The KH type-2 domain of small ribosomal subunit protein uS3 from Syntrophobacter fumaroxidans poses a mixed chemical problem. A binder must cover aliphatic side chains and glycines, pair with the backbone of a strand, and accommodate the charged residues around them. The binder here is a nanobody, and residues are numbered sequentially along each chain. All structures and binding outcomes described are computed predictions, not measurements.

Target sequence: IRDYIKARLYHAGIAKVEIERAANKVKIRIFTARPGIVIGKKGAEIETLRRDLERKFKREILIDIQEVR

Starting nanobody: EVQLVESGGGVVQPGGSLRLSCAASGFTLSYRKMYWYRQAAGIERELIASISLAGTTKYADSVKGRFTISRDNSENTMYLQMNSLRAEDTGLYYCVKLNVYTARPPPRNDYGHWGQGTLVTVSS

The two are predicted to dock like this:
């Protein structure tokens, strides 16, 4: 999971990826210097990422974006 | 730190209007799905309006056609325009930031950050 996210979001300056698994949910905390790139215009990129992760890992995905300097 | 500061509440006669503001700091408001909730005395909090990242708005049936949620991204501020106010609209009004990106946010807002609220009183 972590390597996939880092590879996919390389251009957004990903500093850290934390993953927490509980029951049928996966919470992914992504630390980035460029949250706008990860989120995309009107949230399009973050929604695509969430859907792709849901399809790949077959669990409910919760994404938390944290901005870093 | 994340802060949400509501303002614009007050006392108004039935049929009147108020405009609530939610000034956000510590995050970019347009990156988050935002909500307005209200709570009357003795009643559970009620979700009354939401605005998505794309700007899509949704309303509870109890306020549809009377309330309008909007935002000004340059001011990092969300608004709730309340028209044709009724006594049953009396309550404490909260703005709420959704902290995670998820397919369906839970109604209880377990992943939300809440403001302190602004009081709206509709009385003759």
């Amino acid at each position: 999971i972590r390597d996939y996210i880092k590879a996919r979001l390389y251009h957004a300056g990903i500093a850290k990826v934390e993953i927490e698994r509980a029951a049928n949910k996966v919470k992914i905390r992504i630390f980035t210097a460029r949250p706008g790139i990860v989120i995309g215009k009107k949230g399009a990129e973050i929604e695509t990422l969430r859907r792709d992760l849901e399809r790949k890992f077959k669990r409910e995905i919760l994404i938390d974006i944290q901005e870093v300097r | 730190e994340v802060q949400l500061v509501e303002s614009g509440g007050g006392v108004v006669q039935p049929g009147g209007s108020l405009r609530l503001s939610c000034a956000a700091s510590g995050f970019t408001l347009s990156y988050r799905k935002m909500y307005w909730y209200r709570q009357a005395a003795g009643i559970e909090r009620e979700l009354i309006a939401s605005i998505s990242l794309a700007g899509t708005t949704k309303y509870a049936d109890s306020v549809k056609g009377r309330f309008t949620i909007s935002r000004d991204n340059s001011e990092n501020t969300m608004y709730l325009q309340m028209n044709s106010l009724r006594a049953e609209d009396t309550g404490l009004y909260y703005c709420v930031k959704l902290n995670v990106y998820t397919a369906r946010p839970p109604p209880r807002n377990d992943y939300g950050h809440w403001g302190q609220g602004t009081l709206v009183t509709v009385s003759s």

In the starting model, Tyr31 of CDR1 rests on a target helix, and Arg32 hydrogen-bonds to the backbone of target Ile65. CDR2 meets the target loop at Lys42 and Gly43, while CDR3 runs along the target strand bearing Leu62 and Ile63. Each variant is compared with the parent, the best design up to that point.

## Y31W+D110E+G112L

Binder Tyr31 lies against target Pro35, Gly36 and Ile39, whereas Asp110 and Gly112 in CDR3 have no steady partners. Changing all three is predicted to boost binding greatly, and this variant becomes the parent. Trp31 covers the same patch, Glu110 grazes target Lys25, and Leu112 makes no lasting contact. Binder Arg108 now sits near that lysine, and Val100 loosens from target Leu62. The broader ring may cover the helix better, but its contribution is not isolated.

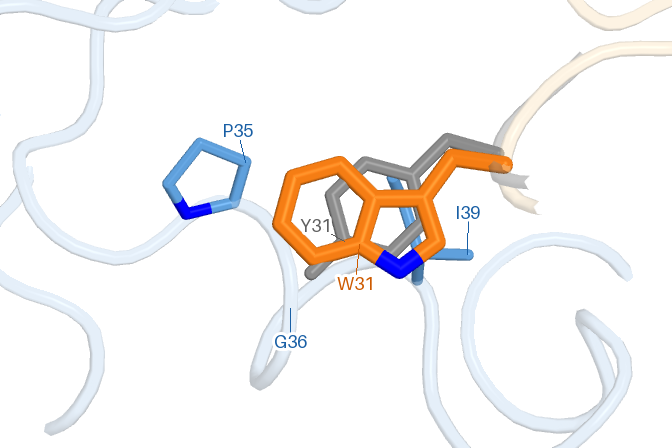
Y31W is shown with the old side chain gray, the new one orange, and target Pro35, Gly36 and Ile39 blue. Here and below, any dashes link polar atoms that lie close in one sampled model; the discussion ignores those that don't recur across predictions.

## L53D+V100Y+E110D

Binder Leu53 rests on target Gly43, Val100 skims target Lys27 and Leu62 to Asp64, and Glu110 grazes target Lys25. The modelled interface deteriorates severely, leaving no reliable pose. A carboxylate replacing a nonpolar contact, or a ring crowding the strand, could be responsible.

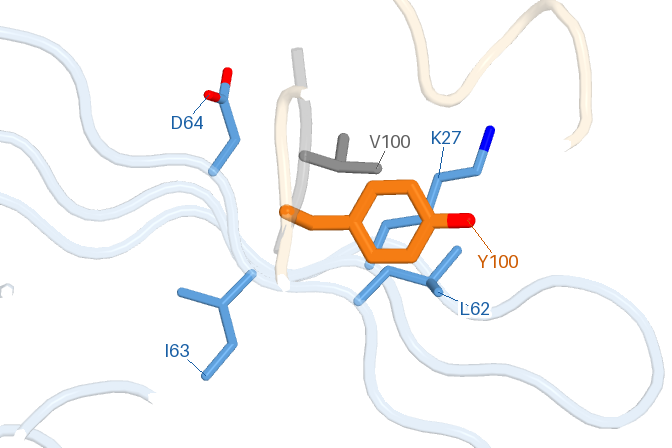
V100Y is shown with target Lys27, Leu62, Ile63 and Asp64.

## W31R

Arginine replaces the indole that covers target Pro35, Gly36 and Ile39. The predicted loss is large, and the nanobody cannot be placed with confidence. A flexible, charged side chain is probably a poor match for this nonpolar patch.

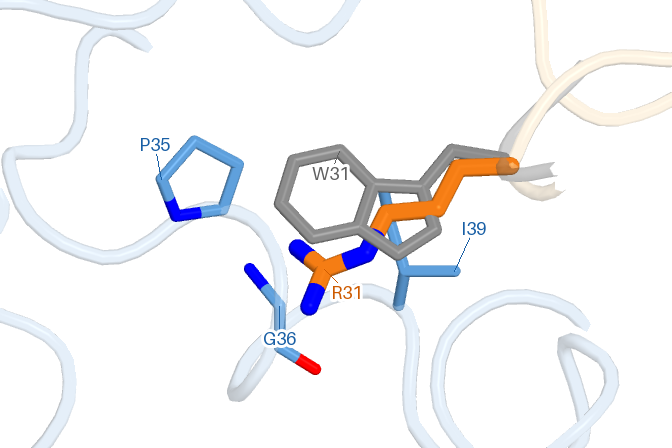
W31R is laid onto the parent's pose beside target Pro35, Gly36 and Ile39.

## L53A

This change shortens the leucine lying against target Gly43. It is predicted to diminish binding. Ala53 only brushes target Lys42 and Gly43, although binder Val100 regains its packing against target Leu62. Glycine leaves the backbone exposed, and leucine's reach seems useful for covering it.

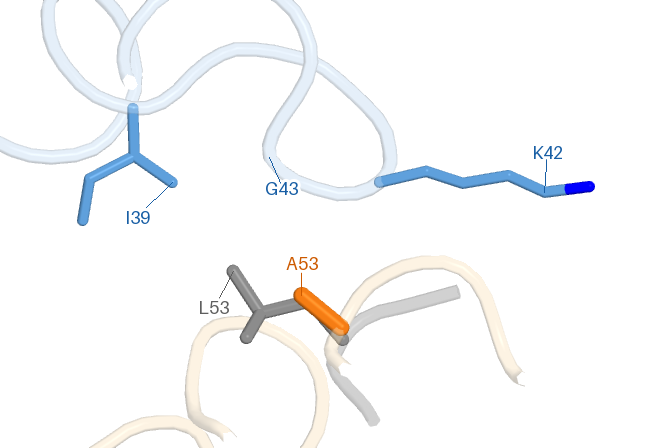
L53A appears with target Ile39, Lys42 and Gly43.

## N99F

Binder Asn99, in marginal contact with target Asp64, becomes phenylalanine. The calculation strongly disfavors this variant and finds no dependable pose. So slight a contact does not explain the loss; the ring may instead disturb the shape of CDR3.

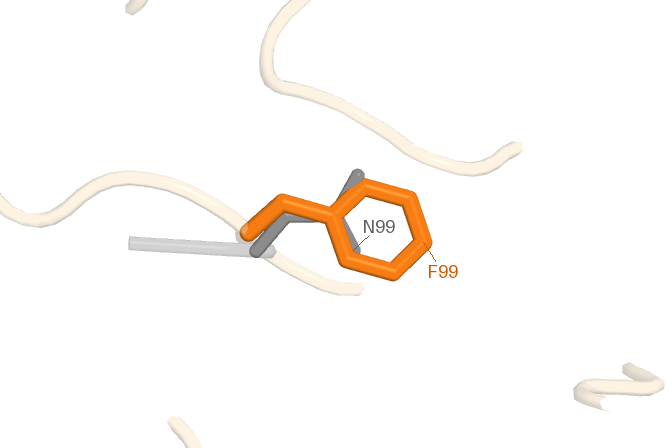
N99F is laid onto the parent's pose, with no target residue close enough to draw.

## Y101L

Binder Tyr101 nestles among target Ile39, Ile46, Ile63 and Ile65, and its backbone hydrogen-bonds to that of Ile63. Leucine here brings a large predicted loss, with no credible placement. Hydrophobicity alone appears insufficient, perhaps because leucine lacks the ring's length and flat face.

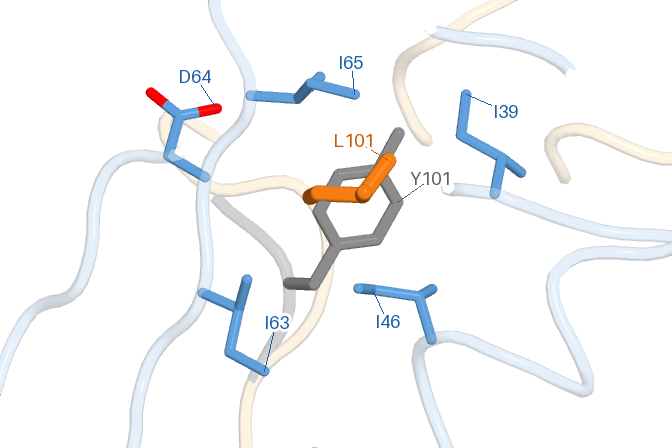
Y101L is shown among target Ile39, Ile46, Ile63 and Ile65.

## N99H+A103E

Both original residues make only glancing contacts, Asn99 with target Asp64 and Ala103 with target Arg50 and Glu54. The pair is predicted to diminish binding sharply, and the pose becomes uncertain. A ring at position 99 may again fit badly, or the new glutamate may repel target Glu54.

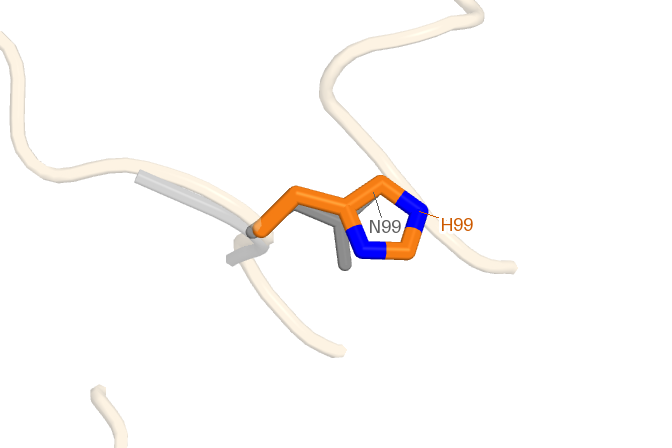
N99H is laid onto the parent's pose, without nearby target residues.

## A54V+A103V+Y111F

Binder Ala54 lies against target Lys42, and Ala103 skims target Arg50 and Glu54. Binder Tyr111 rests on target Leu62 and hydrogen-bonds to target Lys25. The combination is strongly disfavored by the calculation, and no trustworthy pose remains. Either added branching or the missing hydroxyl could matter.

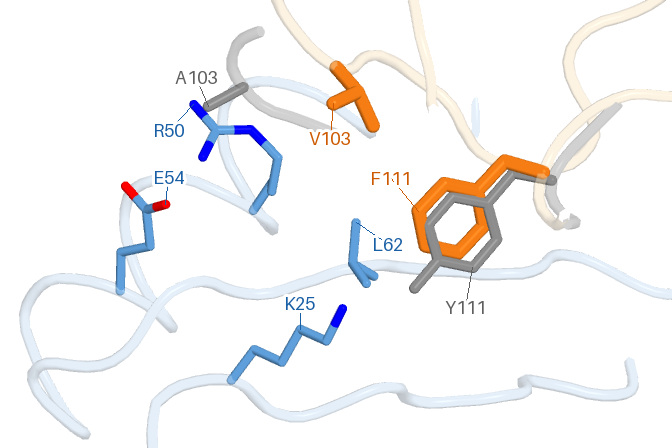
Y111F+A103V is laid onto the parent's pose beside target Lys25, Arg50, Glu54 and Leu62.

## Y101R

Arginine takes the place of the tyrosine in the target's isoleucine cluster. A large predicted loss follows, without a well-defined complex. Arginine has ample length, but burying its charge among hydrocarbon side chains is probably costly.

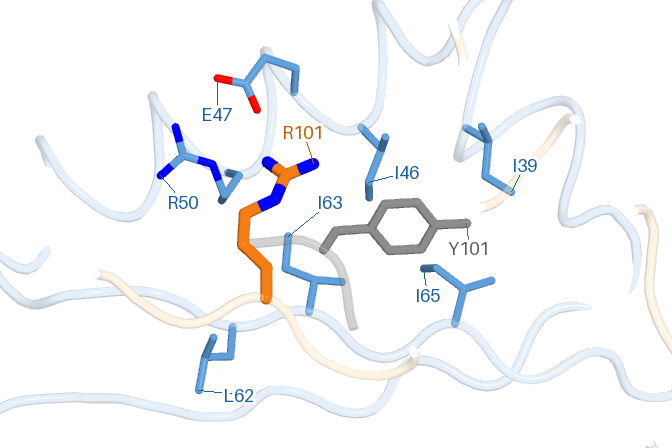
Y101R is laid onto the parent's pose among target residues including Ile39, Ile46, Ile63 and Ile65.

## P106V

Pro106 in CDR3 has no persistent contact with the target. Replacing it with valine yields a predicted gain, and the change is carried forward. Val106 has no steady partner either, so contacts offer no explanation. Releasing proline's backbone constraint may help the loop settle.

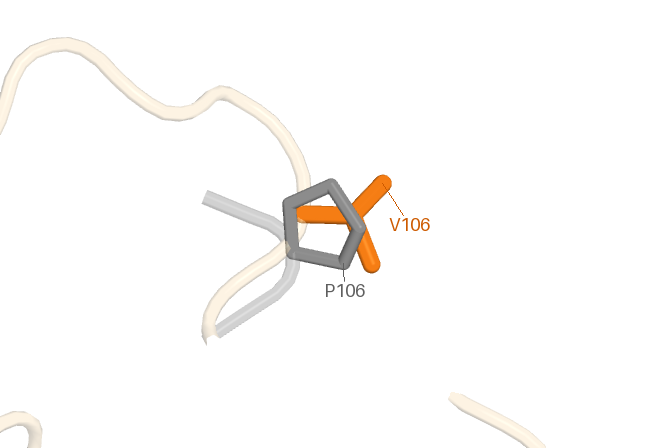
P106V is shown with no target residue close enough to draw.

## L53H+N99D

These changes replace the leucine on target Gly43 and the asparagine beside target Asp64. The modelled interface deteriorates greatly, and no convincing pose emerges. Histidine may cover the target loop poorly, and Asp99 would bring like charges together, but the effects cannot be separated.

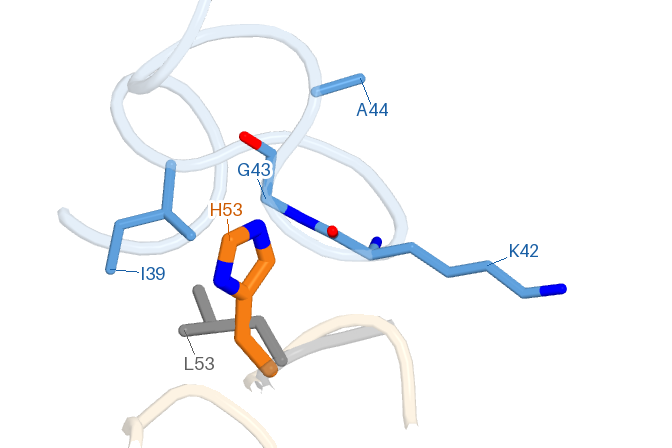
L53H is laid onto the parent's pose beside target Ile39, Lys42, Gly43 and Ala44.

## A54R

Binder Ala54, which only grazes target Lys42 in this parent, becomes arginine. Predicted binding is essentially unchanged, and the parent is retained. Arg54 touches the lysine just as lightly, suggesting that its charge can escape into solvent.

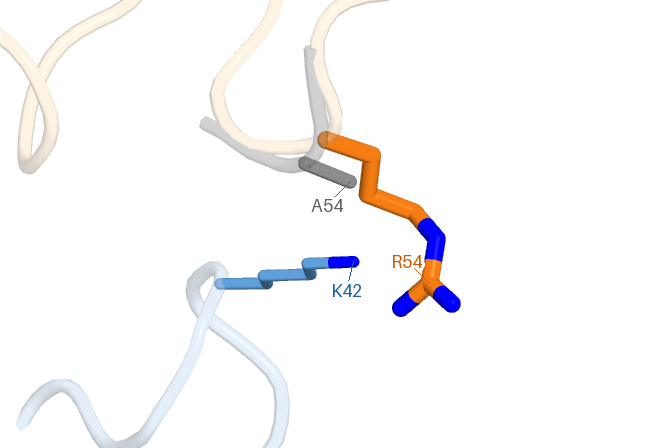
A54R is shown beside target Lys42.

## Y101I

Isoleucine replaces the ring lodged among target Ile39, Ile46, Ile63 and Ile65. The change is predicted to diminish binding greatly. Ile101 keeps the backbone hydrogen bond and meets target Ile46, Asp64 and Ile65, but no longer packs against Ile39 or Ile63. Binder Thr102 also slips off target Leu62. Together with the leucine and arginine variants, this suggests that spanning the cluster takes a long, uncharged aromatic side chain.

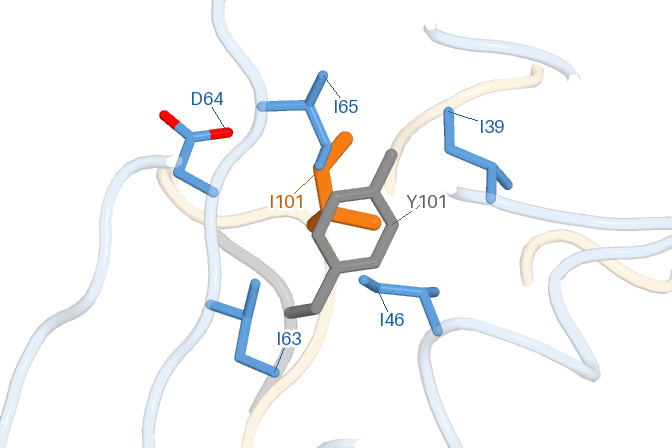
Y101I appears with target Ile39, Ile46, Ile63, Asp64 and Ile65.

## A54D+R108D

Binder Ala54 brushes target Lys42, while binder Arg108 holds a positive charge near target Lys25. With aspartate at both positions, the modelled interface improves, giving a new parent. Asp54 settles against Lys42, and Asp108 lightly contacts Lys25. Better charge complementarity, including relief of the arginine's repulsion, is a likely reason, though neither change is tested alone.

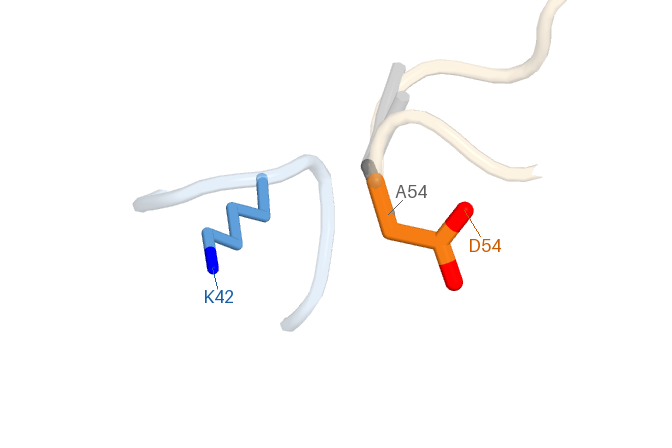
A54D is shown beside target Lys42.

## W31Y+N99D+A103P

Binder Trp31 covers target Pro35, Gly36 and Ile39; Asn99 skims target Asp64, and Ala103 skims target Arg50 and Glu54. The three changes produce a large predicted loss. Tyr31 keeps the same partners, Asp99 grazes target Ile63 and Asp64, Pro103 presses on target Arg50, and binder Thr28 gains hydrogen bonding to target Glu67. However, binder Leu53, Arg104 and Tyr111 lose their respective interactions with target Gly43, Glu60 and Lys25. Such scattered effects suggest that the whole nanobody shifts.

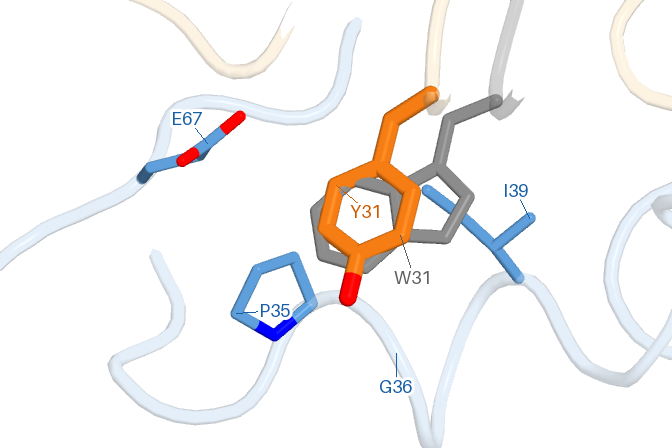
W31Y is shown with target Pro35, Gly36, Ile39 and Glu67.

## W31I

Here only the tryptophan over target Pro35, Gly36 and Ile39 is changed. Isoleucine is heavily disfavored by the calculation. It retains packing with Ile39 alone, which supports the inference that this patch needs a broad, flat surface that neither isoleucine nor arginine adequately supplies.

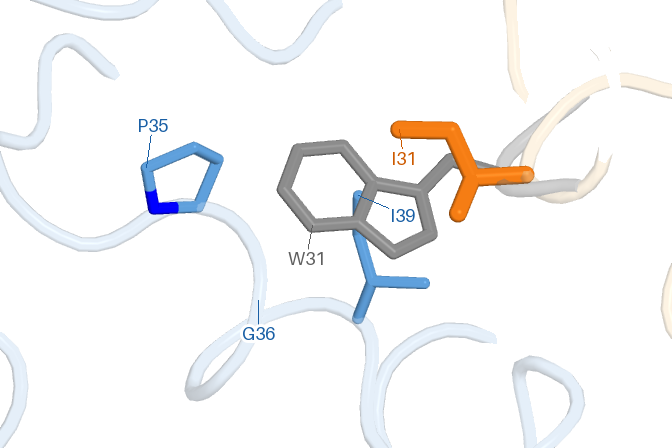
W31I appears with target Pro35, Gly36 and Ile39.

## A103P+Y111F

Binder Ala103 lies at the fringe of target Arg50 and Glu54, and Tyr111 engages target Lys25 and Leu62. Changing both makes the modelled interface deteriorate sharply. Pro103 contacts Arg50, Phe111 keeps Leu62 but loses the hydrogen bond to Lys25, and binder Arg104 comes away from target Glu60. Proline may distort CDR3, or the hydroxyl may be missed.

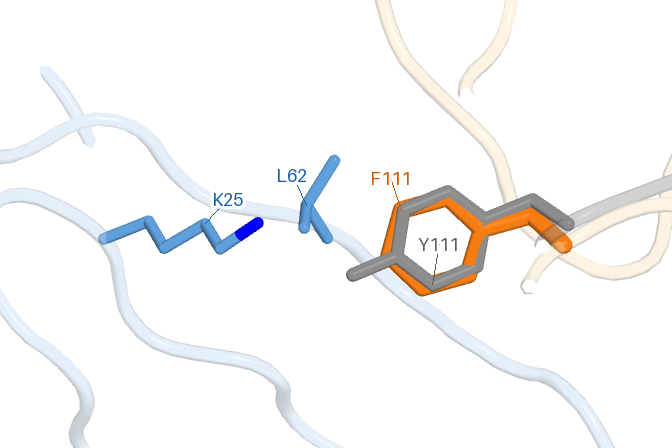
Y111F is shown with target Lys25 and Leu62.

## L98A

Leu98, at the base of CDR3, makes no steady target contact. Trimming it to alanine is predicted to boost binding, and this variant becomes the parent. Ala98 also lacks a partner, but binder Tyr111 trades its hydrogen bond with target Lys25 for packing against target Lys27. The smaller residue may let the loop rearrange, and that hydrogen bond appears dispensable here.

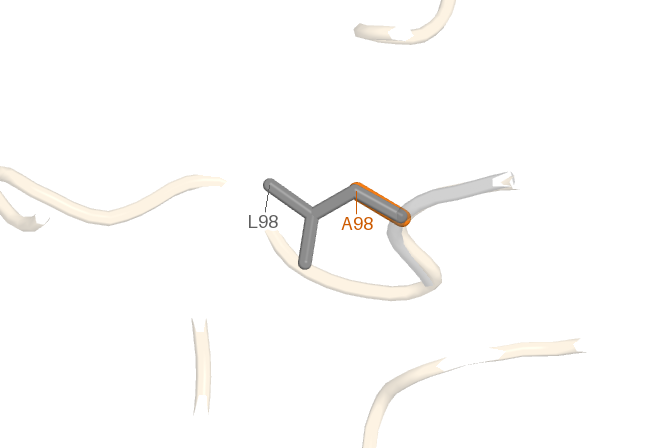
L98A is shown with no target residue near enough to include.

## D54P

Proline replaces the aspartate resting against target Lys42. The calculation is indifferent, so Asp54 stays. Pro54 packs against the same lysine, implying that a negative charge matters little here and that R108D may account for more of the earlier paired gain.

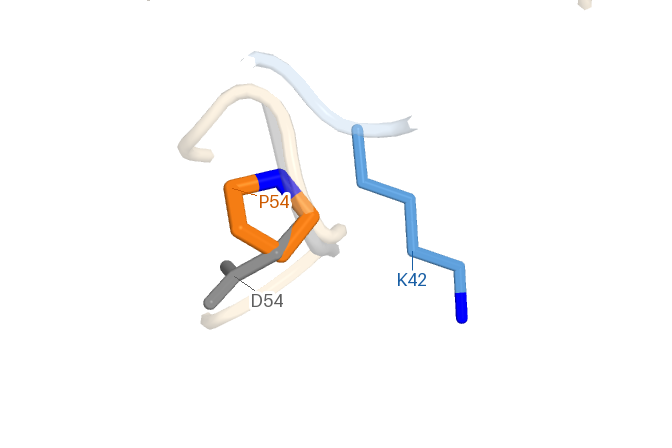
D54P is shown beside target Lys42.

## The resulting design and the site's preferences

The best design carries Y31W+A54D+L98A+P106V+R108D+D110E+G112L. It shows a large predicted gain over the start, and its interface is modelled with confidence.

Final nanobody: EVQLVESGGGVVQPGGSLRLSCAASGFTLSWRKMYWYRQAAGIERELIASISLDGTTKYADSVKGRFTISRDNSENTMYLQMNSLRAEDTGLYYCVKANVYTARPVPDNEYLHWGQGTLVTVSS

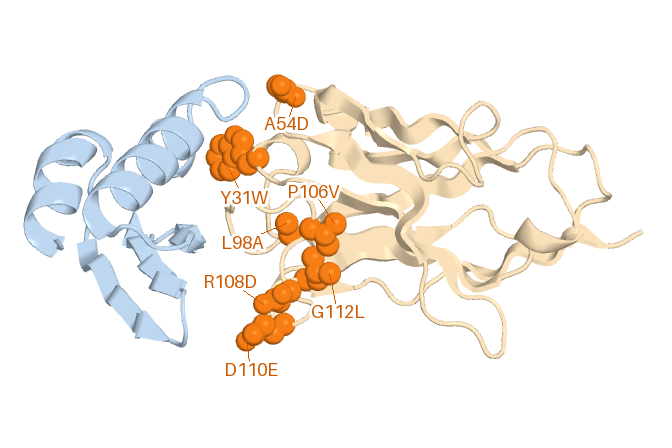
The whole complex shows the target in pale blue and the binder in pale orange, with side chains that differ from the start as orange spheres.

The predictions favor two aromatic anchors on the binder: tryptophan at position 31 over target Pro35, Gly36 and Ile39, and tyrosine at 101 in the isoleucine cluster. Binder Tyr101 and Arg32 hydrogen-bond to the target backbone at Ile63 and Ile65, respectively. Around them, Leu53 covers target Gly43, and Val100 and Tyr111 cover target Leu62. Complementary charges suit the rim, where binder Arg104 forms a salt bridge with target Glu60, and binder Asp108 with target Lys25. Within CDR3, alanine at 98 and valine at 106 are favored, probably through loop shape, while position 54 in CDR2 tolerates varied side chains.

The predictions disfavor aliphatic or positively charged replacements for either anchor, shortening Leu53, and a bulky ring in place of Asn99. They also support keeping Ala103 and Tyr111, although that evidence comes only from combined changes.